# A nanobody against a putative acyl carrier protein

The starting design is a nanobody that sits against helices and neighboring loops of a putative acyl carrier protein from Bacillota, mainly through its second complementarity-determining region, CDR2. All structures and changes in binding described here are computed, not measured.

Target sequence: MENKEKVREIVEEIVEMEDFADDAKFIELFEFDSMLILELVSQLERTFNIVIPEEEYPNLQSLNDIYRVIDQQLSA

Starting design: QVQLVESGGGLVQAGGSLRLSCAASGITIRYYDMGWYRQAPGKERELVAGIIVLLGATYYADSVKGRFTISRDNAKNTVYLQMNSLKPEDTAVYYCAATDIRRSGDYYWGQGTQVTVSS

Predicted structure:
Amino acid sequence: MENKEKVREIVEEIVEMEDFADDAKFIELFEFDSMLILELVSQLERTFNIVIPEEEYPNLQSLNDIYRVIDQQLSA
Amino acid sequence: QVQLVESGGGLVQAGGSLRLSCAASGITIRYYDMGWYRQAPGKERELVAGIIVLLGATYYADSVKGRFTISRDNAKNTVYLQMNSLKPEDTAVYYCAATDIRRSGDYYWGQGTQVTVSS
Repeated sequence: MENKEKVREIVEEIVEMEDFADDAKFIELFEFDSMLILELVSQLERTFNIVIPEEEYPNLQSLNDIYRVIDQQLSA
Repeated sequence: QVQLVESGGGLVQAGGSLRLSCAASGITIRYYDMGWYRQAPGKERELVAGIIVLLGATYYADSVKGRFTISRDNAKNTVYLQMNSLKPEDTAVYYCAATDIRRSGDYYWGQGTQVTVSS
């Protein structure tokens, strides 16, 4: 299963929404708050066996952003 | 103890403006997701605008985008809601809320301030 597909599934389950573009900003789509960010980070870290530094949290605003952050952490 | 005190509500004609204030004590708002909610009679409370501290960003409901602006003054420990181009549909009790993201998302609520927009 591609990493992008796993990321989309995680986000869609957390927000209970589908069919948004990879570049759509979450804050424009739904009530994206700090609690959702913490839940998102927890599931991403578990799924990909990575650590996402707190300074990356502002960079998690779209699926494309998440793909980039995940790739960066897997390459570190 | 945590206290959130709203002020600035009142009666205003459609098309007018109001600025709501929320003075906080017992917390440092810089570390909290601060938001404005509203509740009209017979409806559920809804989030209108929020400051998302982990993003450094703001959220707005579609019904208020372009008309309302949330802001904060960390030195005064106060959150504001600038409400422009008000409509009768904006009539509600407006509540300030703080979310303690490090304690499982507990909410602290103000007492609310009434905003009434007349035709």

Numbering is sequential along each chain, with no antibody scheme applied.

Target S34 is the hub of the interface. It forms hydrogen bonds with binder D33 in CDR1 and with the backbone of V53 and L54 in CDR2. Binder L54 also rests against target S34, I37, L38 and Y57, while its neighbor L55 meets target F32, I37, P58 and Q61. Binder I52 covers target I27, D33 and S34, and binder Y59 lies against target I27 and E31.

From CDR3, I101 touches target S34 and M35. In the framework, L47 contacts target E31, and K65 forms a salt bridge with target E28.

## D33H

Swapping binder D33 for histidine has a strongly negative predicted effect. The aspartate lies close to a like charge, the target's own D33, but it also forms hydrogen bonds to both the backbone and the side chain of target S34. With histidine, the nanobody cannot be placed reliably. Those hydrogen bonds probably outweigh the repulsion, and a bulkier ring may be unable to reproduce them. The aspartate stays.

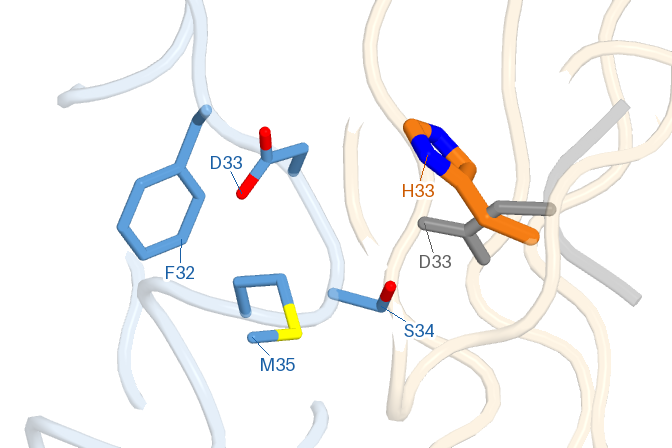
Binder D33H beside target F32, D33, S34 and M35, with the old side chain in gray, the new one in orange and target residues in blue. The close-ups each come from a single predicted structure, whose polar contacts are dashed; the discussion ignores those that don't recur across predictions.

## D100V and I101R

Together, the CDR3 swaps D100V and I101R leave predicted affinity about the same. Binder D100 has no stable contact, whereas V100 touches target M35 and shares a backbone-to-backbone hydrogen bond with it. R101 retains the isoleucine's contact with target M35, gives up S34 and forms a salt bridge with target E39.

The whole binder shifts, bringing its R102 against target E31, F32 and D33, while binder I52 loses target S34 and binder Y59 loses target E31. Gains and losses appear to cancel, and neither swap is kept.

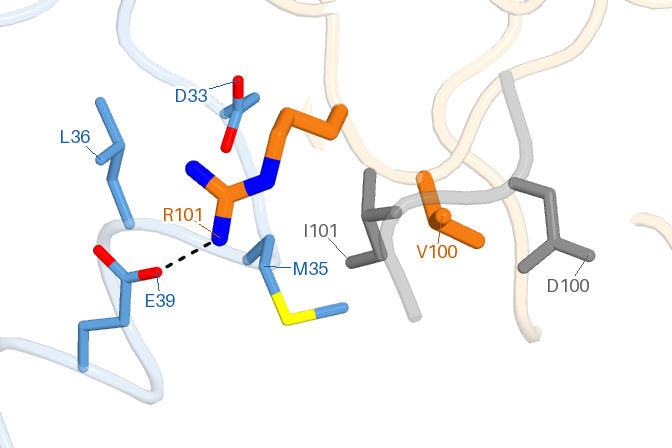
Binder D100V and I101R with target D33, M35, L36 and E39, the old binder laid onto the new pose.

## L55T

Predicted affinity decreases when binder L55 becomes threonine. Leucine reaches a largely nonpolar patch formed by target F32, I37, P58 and Q61, and the mutant has no dependable placement. A shorter, more polar side chain probably covers this patch poorly, so leucine is retained.

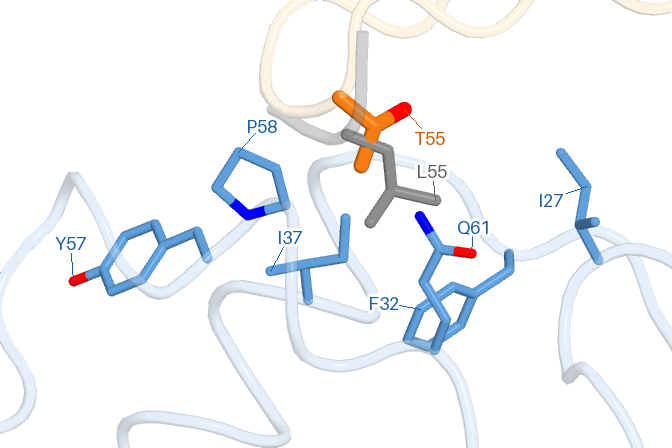
Binder L55T among target I27, F32, I37, Y57, P58 and Q61.

## M34I and I101R

The calculation disfavors the mutant combining binder M34I and I101R. M34 has no lasting contact with the target, while I101 lies against target S34 and M35. The mutant's position is too uncertain to assign new contacts. Arginine at 101 is tolerated alongside D100V, so its effect may depend on its neighbors, or M34I may disturb the nanobody's core. The starting design remains the best design so far.

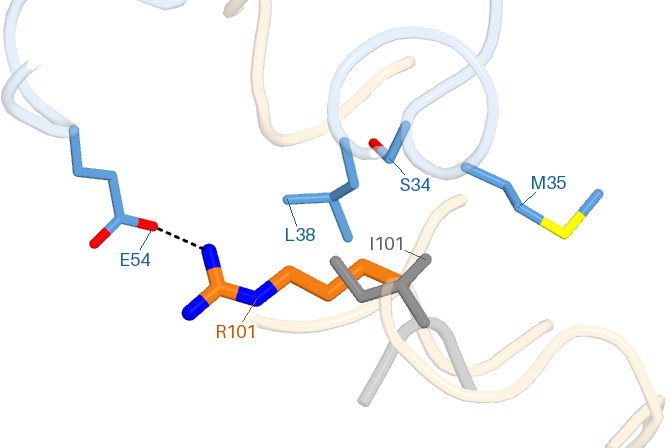
Binder I101R near target S34, M35, L38 and E54.

## L54A and L55R

Replacing both CDR2 leucines, through L54A and L55R, sharply decreases predicted affinity. Between them, the leucines cover target F32, I37, L38, Y57 and P58, and without them no convincing complex emerges. Alanine removes most of one nonpolar side chain, and arginine puts a charge in place of the other. Either could be costly, and this mutant cannot separate them. Both leucines stay.

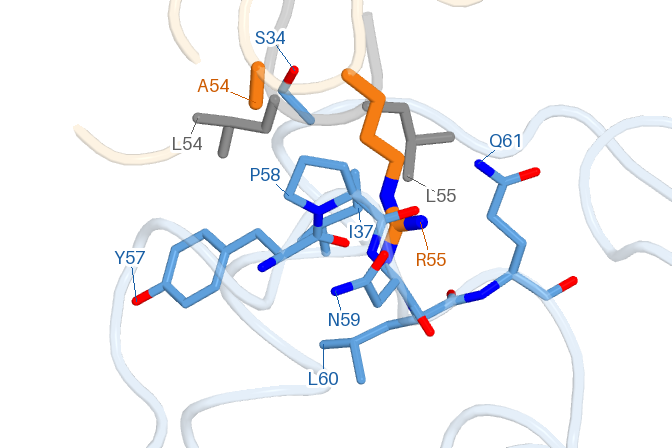
Binder L54A and L55R laid onto the earlier design's pose, with target residues including S34, I37, Y57, P58 and Q61.

## Y59F

The binder swap Y59F is roughly neutral in the calculation. Tyrosine touches target I27 and E31, while phenylalanine, which lacks the hydroxyl, retains only E31. This suggests that the hydroxyl adds little here. With no predicted gain, the design keeps its tyrosine.

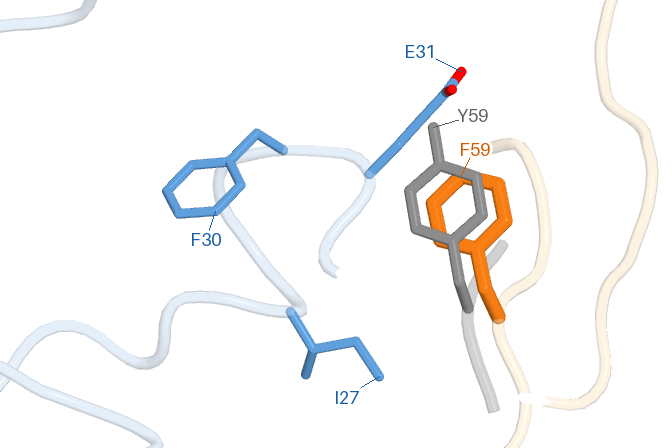
Binder Y59F beside target I27, F30 and E31.

## T58L and S104G

For T58L in CDR2 with S104G in CDR3, the predicted effect is positive. Before and after, binder position 58 only grazes target I27 and position 104 only grazes target M35, so the contacts do not explain the gain. Glycine's flexibility or the loss of threonine's branching near the backbone might help a loop settle, but neither swap can be credited alone. Both are carried forward in the new best design so far.

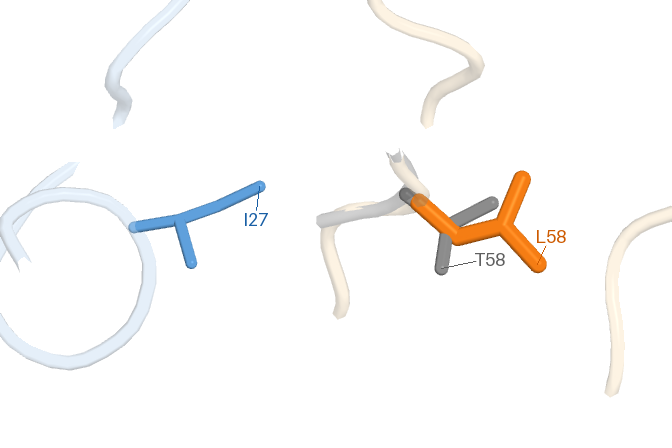
Binder T58L with target I27.

## A57V and G104R

Adding the binder swaps A57V and G104R is strongly disfavored by the calculation. A57 sits at the edge of target I27, and G104 at the edge of target M35. Once both are enlarged, the nanobody has no well-defined place on the target. One or both sites may lack room for a larger residue, since a position with little contact is not necessarily free to change. Both swaps are dropped.

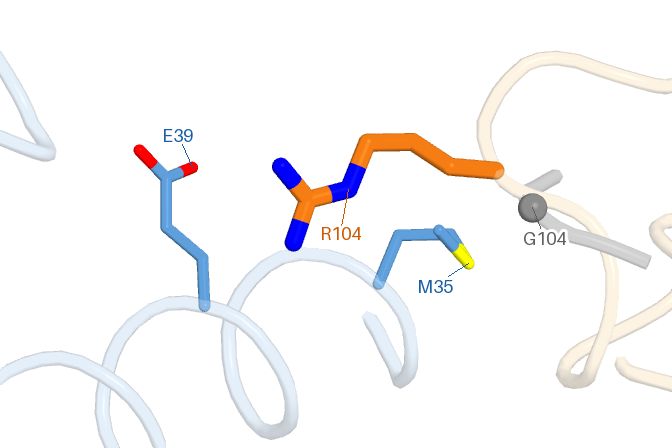
Binder G104R laid onto the earlier design's pose, near target M35 and E39.

## V53K and G104N

Predicted affinity also falls steeply with binder V53K and G104N. V53 bonds to target S34 through its backbone, G104 lightly brushes target M35, and the mutant gives no trustworthy contacts. Lysine has the same backbone groups as valine, but its long, charged side chain could alter how CDR2 presents them. Losing glycine at 104 could matter too, although serine there allows the starting complex. Neither swap is adopted.

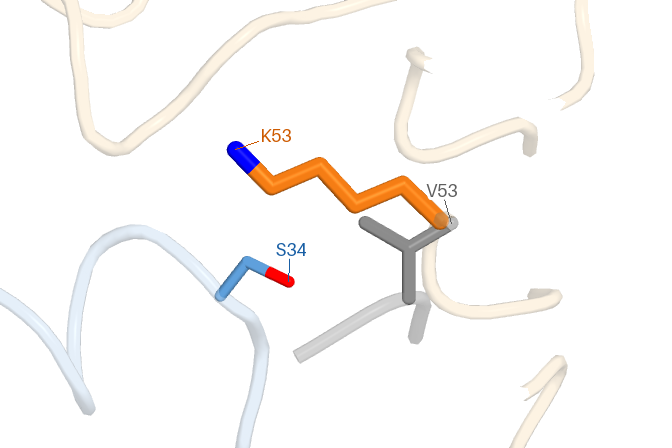
Binder V53K laid onto the earlier design's pose, beside target S34.

## L54S

On its own, binder L54S has a large negative predicted effect. Leucine makes a backbone hydrogen bond to target S34 and fits against S34, I37, L38 and Y57. With serine, the arrangement of the complex becomes uncertain. Serine could in principle make the same backbone bond, so the likely cost is the missing nonpolar bulk. That reading also fits the earlier mutant containing L54A, and L54 is retained.

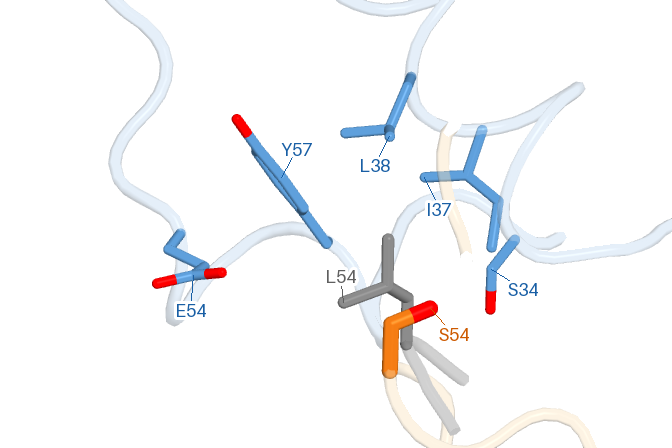
Binder L54S laid onto the earlier design's pose, with target S34, I37, L38, E54 and Y57.

## I101F

Predicted affinity increases with the CDR3 swap I101F. Phenylalanine preserves the contacts with target S34 and M35 and extends to L38. Elsewhere, binder L55 gains target I27, and the salt bridge between binder K65 and target E28 disappears. The broad ring plausibly covers the nonpolar helix surface better than isoleucine does, and the salt bridge appears dispensable. F101 joins L58 and G104 in the best design so far.

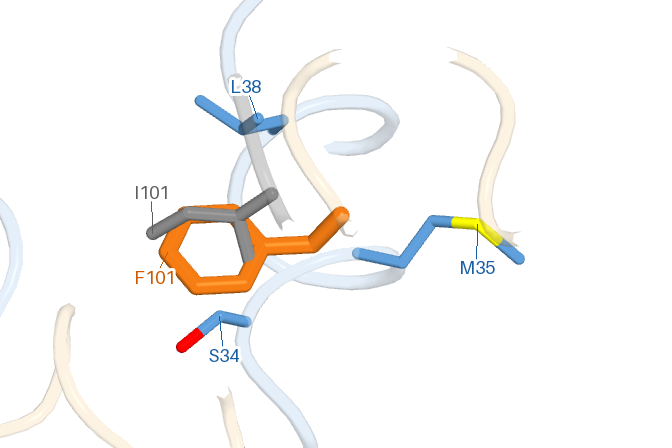
Binder I101F against target S34, M35 and L38.

## M34V and F101G

The calculation heavily disfavors binder M34V combined with F101G. Neither methionine nor valine at binder position 34 holds a contact with the target. Glycine at 101 only skims target S34, M35 and L38, which the ring covers.

The losses extend to CDR2, where L54 lets go of target I37 and Y57, and L55 of target I27. Removing the ring is the more direct explanation, though an internal effect of M34V cannot be excluded. The design keeps M34 and F101.

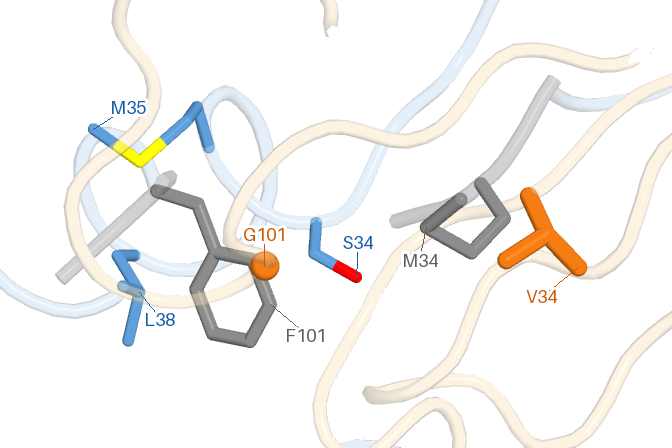
The binder mutant with F101G and M34V, shown with target S34, M35 and L38.

## I52V and G56E

The CDR2 pair I52V and G56E is favored by the calculation. In the best design so far, I52 touches target I27, F32, D33 and S34, and the smaller valine retains only D33 and S34. Binder G56 has no regular partner, whereas E56 leans against target P58 without forming a salt bridge.

The added contact may help, or a smaller residue at 52 may let the loop sit more comfortably. Their contributions are not isolated, and both swaps are carried forward.

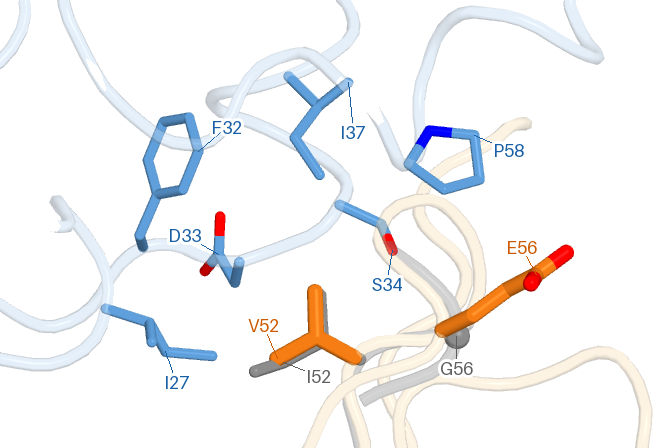
Binder I52V and G56E with target I27, F32, D33, S34, I37 and P58.

## L58P and G105L

A large decrease in predicted affinity follows the binder swaps L58P and G105L. Position 58 remains in marginal contact with target I27, as does position 105 with target M35, so the contacts offer no explanation. Loop shape is a possible cause, because proline restricts the backbone and removes a hydrogen-bond donor, while leucine cannot easily adopt some conformations open to glycine. Both swaps are set aside.

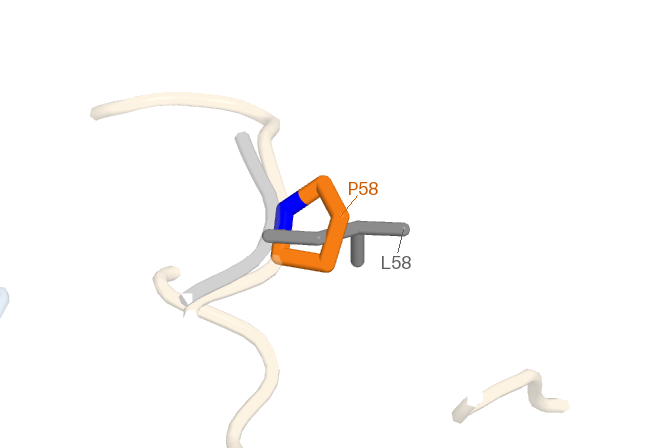
Binder L58P, with no target residue close enough to be drawn.

## F101R

Changing binder F101 alone to arginine has a strongly negative predicted effect. In the best design so far, the ring rests on target S34 and M35. Arginine trades both contacts for a salt bridge with target E54. An exposed charge pair competes with water and probably cannot repay the lost packing, even on this acidic target. Phenylalanine stays.

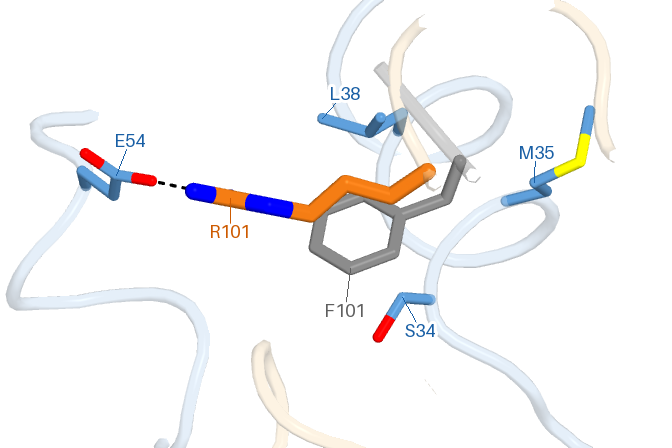
Binder F101R near target S34, M35, L38 and E54.

## Y59H

With binder Y59H, predicted affinity decreases. Histidine keeps the contacts with target I27 and E31 and adds a hydrogen bond to the I27 backbone, so the contacts alone do not account for the decline. Since phenylalanine is tolerated, this site may prefer a larger, less polar ring. The swap is not kept.

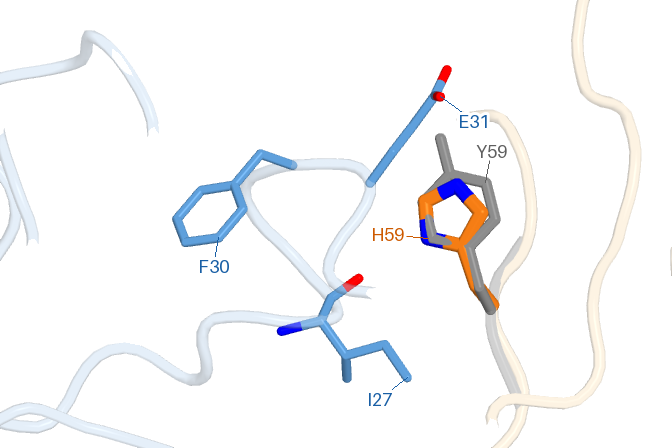
Binder Y59H beside target I27, F30 and E31.

## The final design and what the target wants

The best design overall carries I52V, G56E, T58L, I101F and S104G. Its predicted binding is far better than that of the starting design, and its interface is modelled with confidence.

Final design: QVQLVESGGGLVQAGGSLRLSCAASGITIRYYDMGWYRQAPGKERELVAGIVVLLEALYYADSVKGRFTISRDNAKNTVYLQMNSLKPEDTAVYYCAATDFRRGGDYYWGQGTQVTVSS

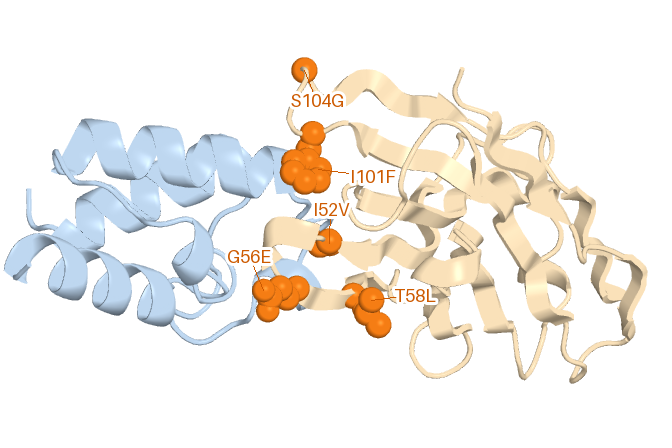
The final complex, with the target in pale blue, the binder in pale orange and the side chains that differ from the start as orange spheres.

The predictions favor a binder that holds target S34 with hydrogen bonds and surrounds it with nonpolar packing. Binder D33 and the backbone of V53 and L54 supply the bonds. Leucines at binder positions 54 and 55 cover the patch around target F32, I37, L38, Y57 and P58. Phenylalanine is the preferred residue among those tried at binder position 101, over target S34 and M35, and tyrosine or phenylalanine suits binder position 59 beside target E31.

Around this center, the calculation favors binder V52 with E56, and L58 with G104, each supported only as a pair. In the final model, binder L47 also touches target E31, and binder R102 forms a salt bridge with target E54.

The predictions argue against small or polar replacements for binder L54 and L55, histidine at 33 or 59, and exchanging the ring at 101 for a charge. More tentatively, because the evidence comes from paired swaps, they discourage lysine at binder position 53, proline at 58, glycine at 101 and added bulk at 57, 104 or 105.